# Exploring a minibinder's interface with an acyl-CoA thioesterase

The target is an acyl-CoA thioesterase from Acidobacteriota.

Target sequence: MNGMTGTAVNAVGGEVPASEIEVEVRYKETDQMGVVHHSNYLVWFELARTHHCRVAGMAYRKIEDEGYWLMVTGVQLKYRGGARYGDRVRVVCWLDRLKSRAMSFGYRVEVDERVLVEGRTDHVWVDKASGNHCRMPEVVVPIFRSMEGQKQA

Starting minibinder: MSKEEREEEEKELTLSFRFDPGDINKEAVERQLKKAKEKLKKFKNPKIVRELYRQLEEFLDYVLKQVERREEEKEEE

Computed backbone of the complex, before any changes:
Amino acid sequence: MNGMTGTAVNAVGGEVPASEIEVEVRYKETDQMGVVHHSNYLVWFELARTHHCRVAGMAYRKIEDEGYWLMVTGVQLKYRGGARYGDRVRVVCWLDRLKSRAMSFGYRVEVDERVLVEGRTDHVWVDKASGNHCRMPEVVVPIFRSMEGQKQA
Amino acid sequence: MSKEEREEEEKELTLSFRFDPGDINKEAVERQLKKAKEKLKKFKNPKIVRELYRQLEEFLDYVLKQVERREEEKEEE
Repeated sequence: MNGMTGTAVNAVGGEVPASEIEVEVRYKETDQMGVVHHSNYLVWFELARTHHCRVAGMAYRKIEDEGYWLMVTGVQLKYRGGARYGDRVRVVCWLDRLKSRAMSFGYRVEVDERVLVEGRTDHVWVDKASGNHCRMPEVVVPIFRSMEGQKQA
Repeated sequence: MSKEEREEEEKELTLSFRFDPGDINKEAVERQLKKAKEKLKKFKNPKIVRELYRQLEEFLDYVLKQVERREEEKEEE
């Protein structure tokens, strides 16, 4: 899978393709002495999962063009440490779980070789016209299946 | 920085929110916000509290915008 840079272990212990992006921790100009990290992990997660979908062969915009949204219904963040201004932060992303009406993405936020944050976002499919929860559109099934890696049986 | 504040920076801290897929609305978001704010009151380190509040507010604002988009783009009753 072009653009996938590694692997991760998903919620059920399976090895799956992973991608990564690099972000920089921005400094807030008005608070030099008390260093305020503008680390918006949810924005970083969104950027990472958008990238993950793109390298798997699906522009996120295509989902919306087909009349659907992936609506965020949950998040988990496990903080172990904070990133600092100037850090080169890697955000690793993978598909953590896939169901017929829902999915989850997993994330790790790393500086150097240290894991600072682990994350997960939960999503459901929504039909834009009705506003209702629905099944994953058939057109994107092959792409999301590819994010699960190869099945052995 | 106090001992408690330093200890808080060294701990693994978990922040978790989840909505029922069939029951995402403004009232549910407000309940989650209230619960999360209560959990955050026990932390002593002002940097950690501020950061987690900001993350919480951004997540819930994101969810509210999704609810608003869903309502605005409905075509049918």

Every structure and binding outcome here is a computational prediction, not a measurement.

## 1. F59W and Q66L

Do F59W and Q66L together raise the binder's affinity? No, predicted affinity falls. On the binder's third helix, W59 keeps most of phenylalanine's hydrophobic contacts, with target L42, V72 and V75. L66, however, gives up glutamine's packing against target M71 and V72 and cannot make its hydrogen bond to the V72 backbone. That loss is a plausible cause, though the substitutions are not tested separately. The starting sequence remains the working design.

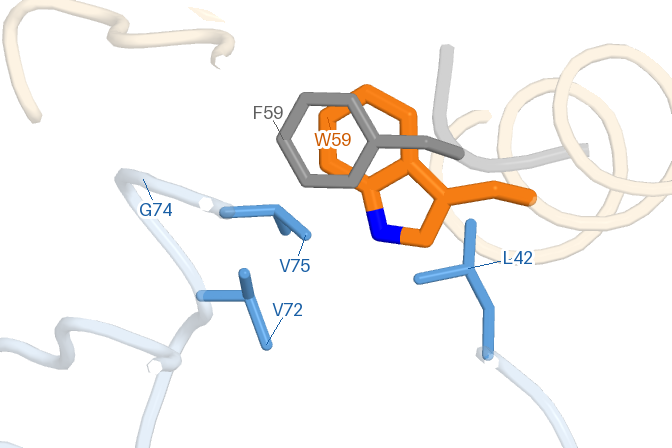
F59W beside target L42, V72, G74 and V75, with the old side chain in gray, the new one in orange and target residues in blue. These views use one predicted model apiece and draw its polar contacts as dashes; the description keeps to bonds found in a majority of the models.

## 2. F19Y

Does F19Y make a stronger binder, a weaker one, or no difference? A weaker one, by prediction. F19 sits on the binder's strand, pairing backbones with target T73 and resting its ring against that residue. The added hydroxyl may be hard to accommodate, but the variant has no reliable modelled pose to confirm this. F19 stays.

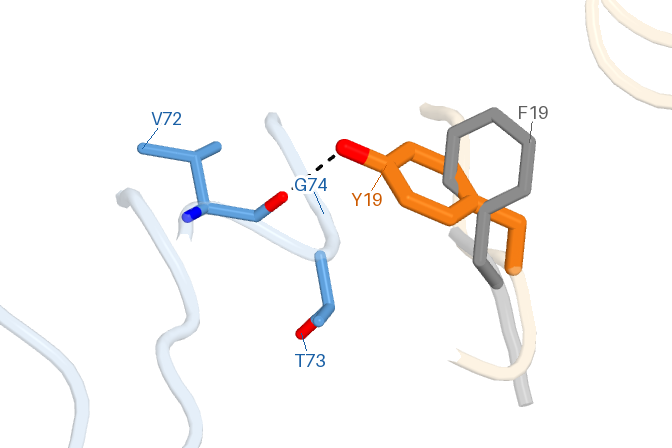
F19Y with target V72, T73 and G74.

## 3. S16L

What's the binding verdict on S16L? Strongly unfavorable: much weaker predicted binding. The small serine on the binder's strand lies against target Q76. Leucine may be too bulky or greasy for this spot, although the complex is too uncertain to show why. It is dropped.

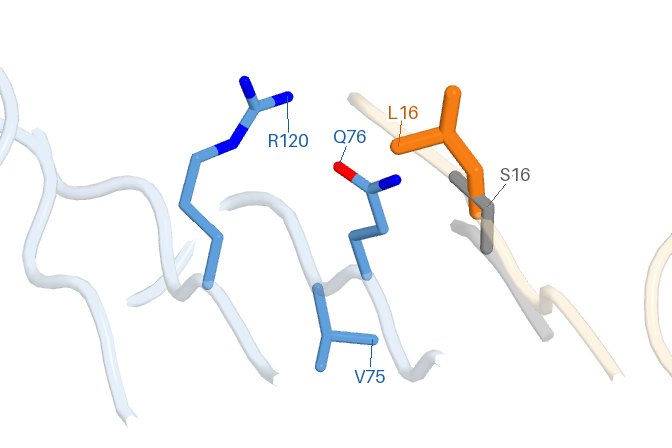
S16L with target V75, Q76 and R120.

## 4. F17I

Should the F17I variant bind worse than the working design? No, it is expected to bind better. The binder's backbone hydrogen bond to target V75 survives, while the ring's packing there goes, and binder R54 gains a hydrogen bond to target H38. Beta-branched residues such as isoleucine favor strands, which may help this segment pair with the target. F17I joins the working design.

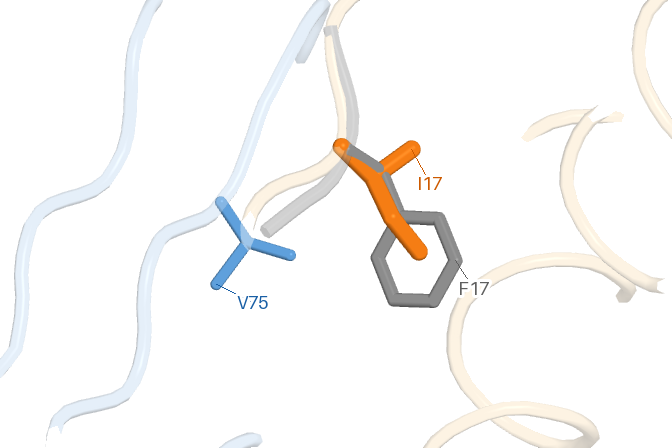
F17I with target V75.

## 5. G22D

Does G22D compromise recognition of the target? No, predicted recognition improves. Glycine, in the loop after the binder's strand, makes no lasting contact, whereas aspartate hydrogen-bonds to target H133. That bond, or a less flexible loop, could explain the gain. G22D is carried forward.

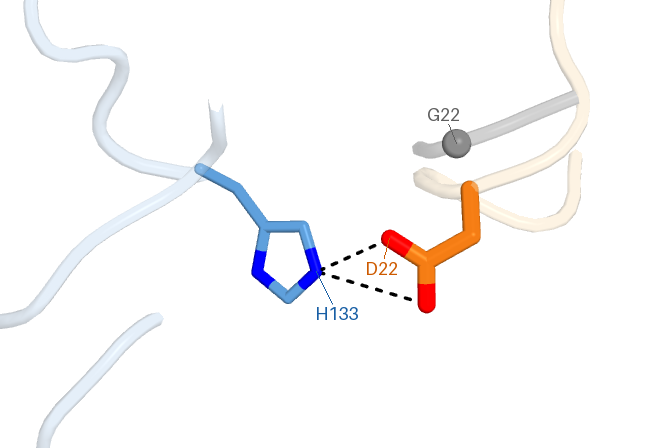
G22D with target H133.

## 6. L13V and F59W

Is L13V with F59W a gain-of-affinity pair? Yes, modelled affinity improves. V13 preserves the binder strand's backbone pairing with target Y79. W59 trades contact with target V72 and G74 for L77, keeping L42 and V75, and binder Y62 gains a hydrogen bond to target E46. Neither substitution can take sole credit, but tryptophan's success in this company adds to the suspicion against Q66L in candidate 1. Both are kept.

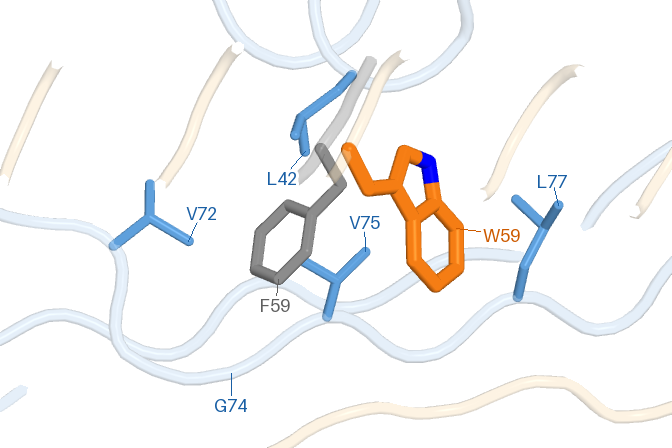
F59W with target L42, V72, G74, V75 and L77.

## 7. E12Q

Where does E12Q belong: stronger, weaker or unchanged? Essentially unchanged in predicted binding. Just before the binder's strand, E12 forms a salt bridge with target R80 but also sits near the like-charged target E118. Glutamine removes that repulsion and hydrogen-bonds to R80 instead, so the effects may cancel. The working design keeps E12.

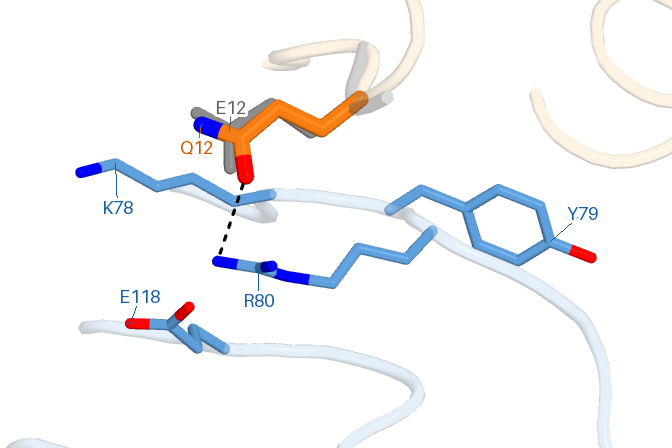
E12Q with target K78, Y79, R80 and E118.

## 8. S16N

What's the verdict on S16N? Indifferent: no real change in computed binding. Asparagine only grazes target V75 and Q76, so serine's packing against Q76 seems dispensable. Set beside leucine, this suggests that the strand position prefers compact polar residues. S16N is not adopted.

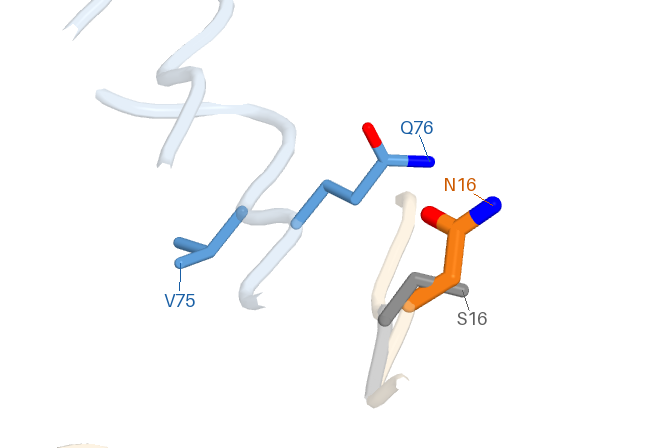
S16N with target V75 and Q76.

## 9. E73L

Would E73L leave the binder worse off? No, it should bind about as well as the working design. At the end of the binder's third helix, leucine retains glutamate's contact with target K128 and adds W69 and G131. Meanwhile binder D22 loses its hydrogen bond to target H133, and binder K74 leaves target S130. The gains and losses may offset each other, and E73 stays.

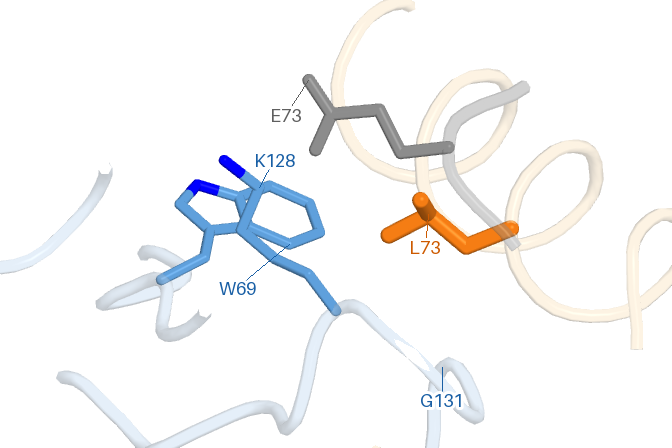
E73L with target W69, K128 and G131.

## 10. R54V

Does R54V impair recognition? No, predicted recognition is about the same. Arginine reaches from the binder's third helix to target H38, while the shorter valine merely brushes target V36. The H38 contact appears to contribute little. The working design is unchanged.

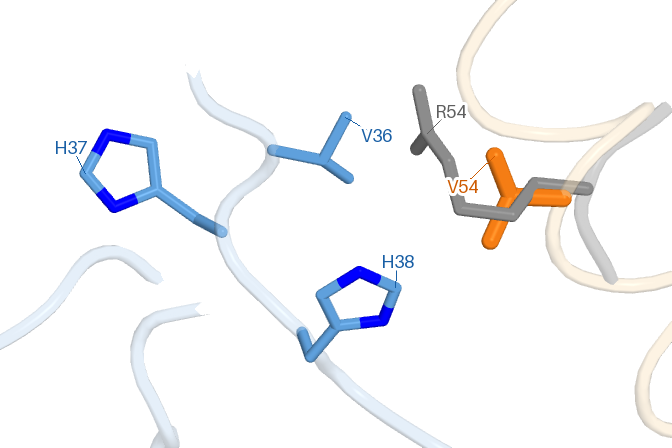
R54V with target V36, H37 and H38.

## 11. I24Y, R54M, Y62R and K74R

Do I24Y, R54M, Y62R and K74R add affinity? No, predicted affinity drops sharply. Binder Y62 packs against target L42 and V72 and hydrogen-bonds to E46 and R49. Arginine makes a salt bridge with E46 and touches target V43, but abandons the ring's other partners. In the binder's loops, Y24 and R74 add hydrogen bonds to the target backbone at V72 and S130, while M54 on the helix makes only glancing contact. Losing the tyrosine is a likely culprit, though binder E75 also loses its backbone bond to target A129. All four are discarded.

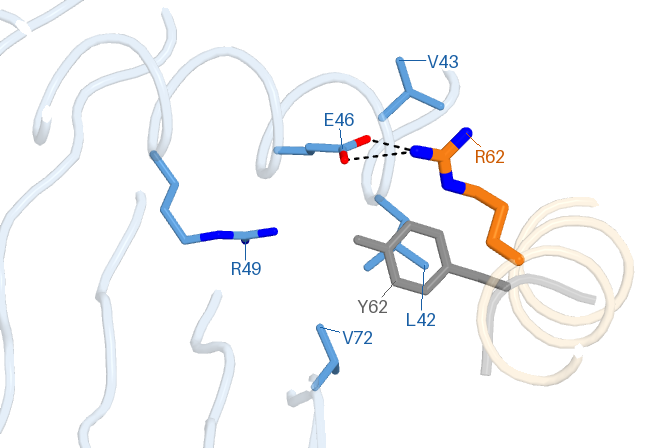
Y62R with target L42, V43, E46, R49 and V72.

## 12. R70K and E75D

Is the binder stronger, weaker or unchanged with R70K and E75D? Weaker, the prediction says. Binder position 70 shifts from target G131 to W69. In the binder's tail, D75 loses the packing and backbone hydrogen bond that glutamate makes with target A129. Both substitutions preserve charge, so side-chain reach or shape may matter here. Neither is kept.

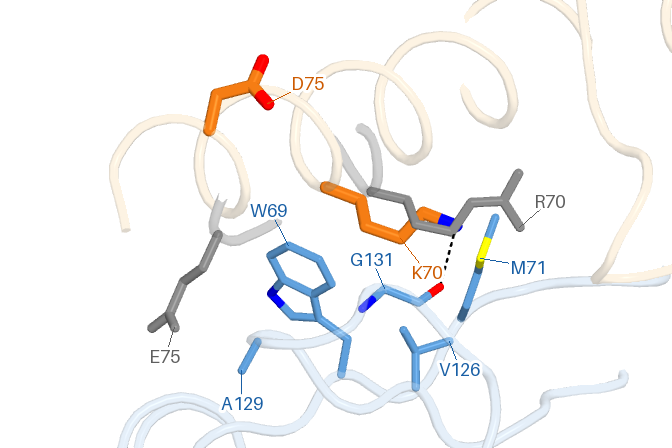
R70K and E75D with target W69, M71, V126, A129 and G131.

## 13. F19Q

How does F19Q fare? Very unfavorably, with much weaker predicted binding. Glutamine maintains the backbone bond to target T73 but loses the ring's packing, and binder I17 slips from its side-chain contact with target V75. Together with F19Y, this suggests that the site wants a fully nonpolar side chain. F19 is retained.

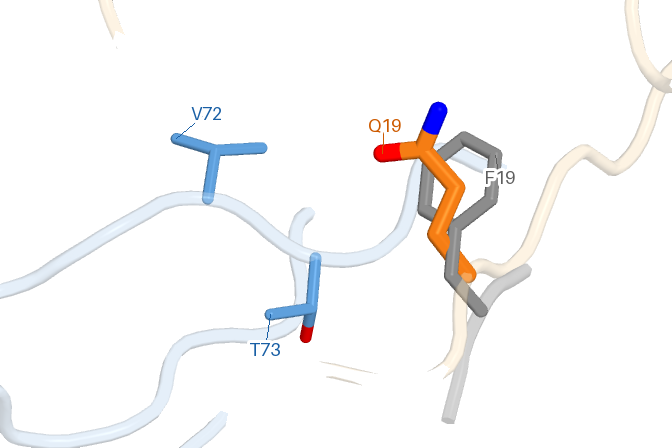
F19Q with target V72 and T73.

## 14. K11N, E12Q, T14D and R70L

Should a variant with K11N, E12Q, T14D and R70L bind worse than the working design? Yes, it is predicted to. Binder N11 remains peripheral, Q12 loses the salt bridge to target R80, and D14 settles against target K78. L70 leaves target G131 for the hydrophobic W69, M71 and V126, while binder E75 lets go of target A129. E12Q is neutral alone, so the other substitutions or their combination probably bear the cost. The set is dropped.

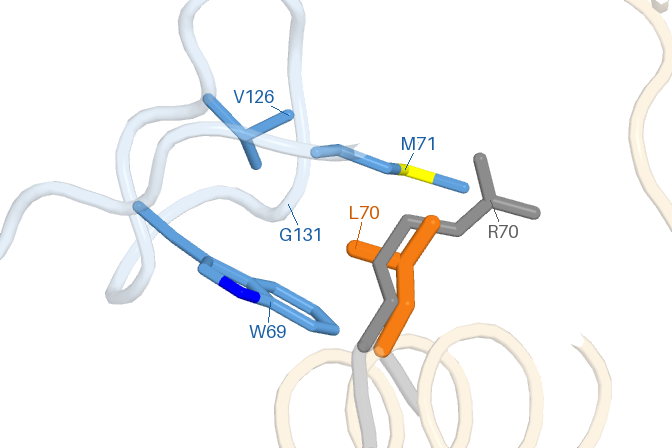
R70L with target W69, M71, V126 and G131.

## 15. P21A

Does P21A disturb recognition? No, modelled recognition is essentially unaffected. Alanine in this binder loop touches target V124 and H133 just as proline does, so the rigid ring seems unnecessary. With no clear gain, P21 stays.

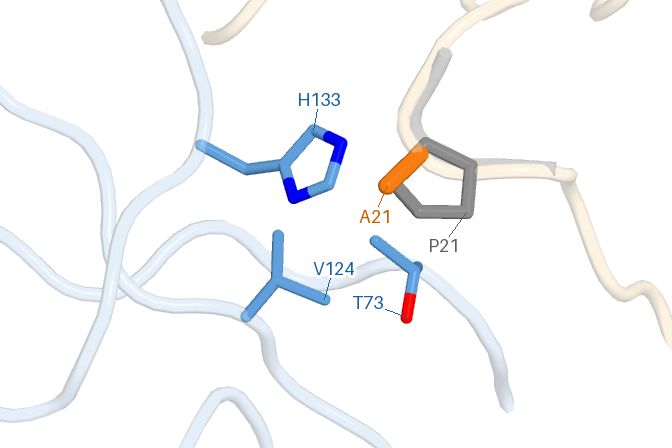
P21A with target T73, V124 and H133.

## 16. L15E, E58K, Y62W and E75K

Is there affinity to gain from L15E, E58K, Y62W and E75K? No, computed affinity falls a long way. Binder E15 keeps its backbone pairing but brings a charge next to the hydrophobic target L77. K58 loses glutamate's hydrogen bond to target N40, W62 makes none of tyrosine's contacts, and K75 detaches from target A129. Any of these could hurt, and none is carried forward.

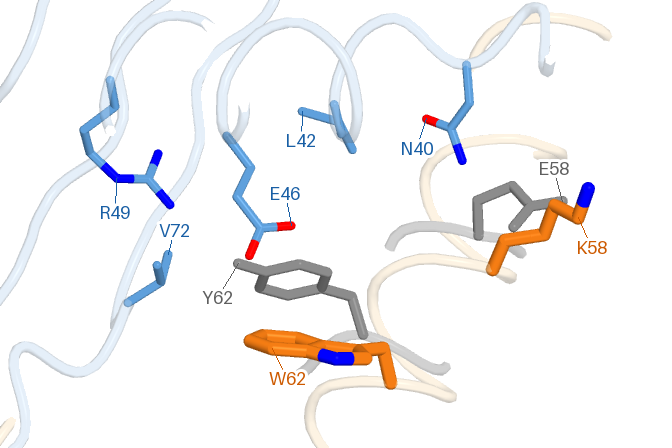
Y62W and E58K with target N40, L42, E46, R49 and V72.

## 17. K11R, E12D, V13A and L52R

Do K11R, E12D, V13A and L52R strengthen binding, weaken it, or leave it alone? They are predicted to weaken it. Binder R11 stays marginal, the shorter D12 loses the salt bridge to target R80, and A13 no longer pairs with the backbone of target Y79. On the helix, R52 still touches Y79 as leucine does, but binder I48 and E51 lose contact with it. A looser hold on this tyrosine may explain the result. The working design stands.

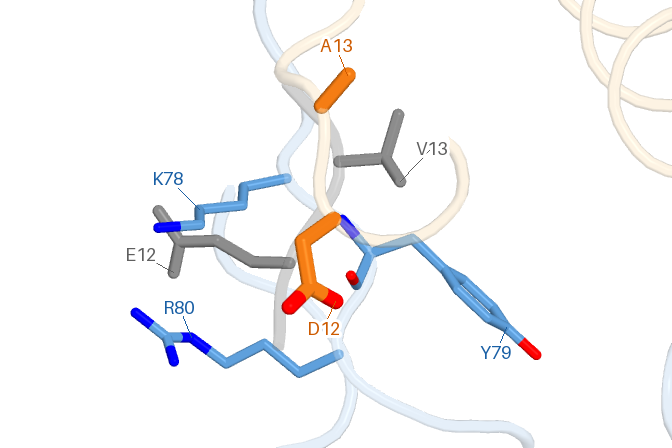
E12D and V13A with target K78, Y79 and R80.

## 18. L15I, S16T, I48L and V63F

What's the binding verdict on L15I, S16T, I48L and V63F? Favorable: stronger predicted binding. On the binder's helix, V63 has no persistent target contact, while phenylalanine reaches the hydrophobic target L42, V72 and V75. L48 preserves contact with target Y79. On the strand, I15 still pairs with target L77, and T16 only skims V75 and Q76. Fuller packing and two more beta-branched strand residues may outweigh the hydrogen bonds lost from binder E58 to target N40 and from binder Y62 to target E46. The credit cannot be divided, and all four are kept.

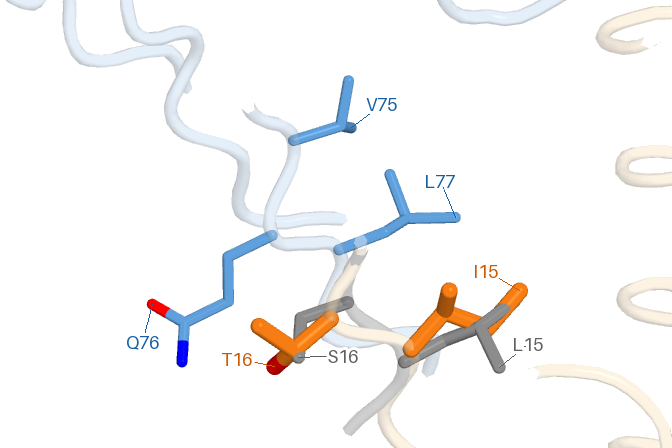
L15I and S16T with target V75, Q76 and L77.

## What this target wants from a binder

Candidate 18 is the best overall, carrying L13V, L15I, S16T, F17I, G22D, I48L, F59W and V63F. It has a confidently modelled interface and is predicted to bind far better than the start.

Final minibinder: MSKEEREEEEKEVTITIRFDPDDINKEAVERQLKKAKEKLKKFKNPKLVRELYRQLEEWLDYFLKQVERREEEKEEE

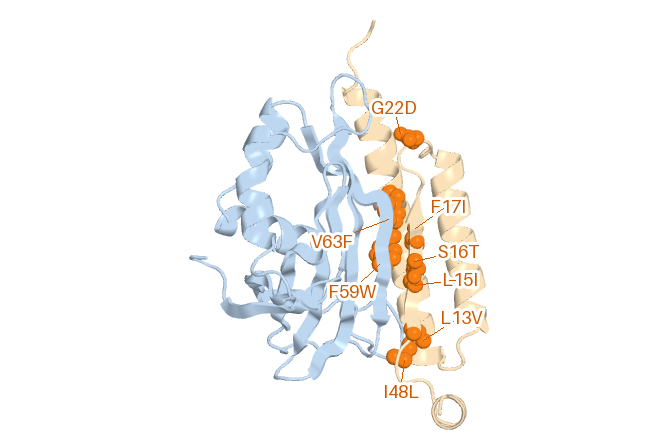
The final complex, with the target in pale blue, the binder in pale orange and side chains that differ from the start as orange spheres.

The predictions favor a binder strand whose positions 13, 15, 17 and 19 pair with the backbone of target Y79, L77, V75 and T73. Beta-branched hydrophobic residues suit the first three, and phenylalanine suits 19, where tyrosine and glutamine both do worse. Position 16 accepts compact polar residues but not leucine. Aspartate is favored over glycine at 22, although its bond to target H133 does not persist in the final model.

On the binder's helix, the predictions favor aromatic W59 and F63 over the target's hydrophobic patch around L42 and V75, with leucines at 48 and 52 against target Y79. Polar anchors accompany them: binder Q55 bonds to the backbone of target S39 and Y41, Y62 to target R49, and Q66 to the backbone of target V72. Binder positions 12, 21, 54 and 73 each tolerate the single substitution tried. Replacing binder Y62, Q66 or R70, or detaching E75 from target A129, is best avoided, though that caution comes only from candidates with several substitutions at once.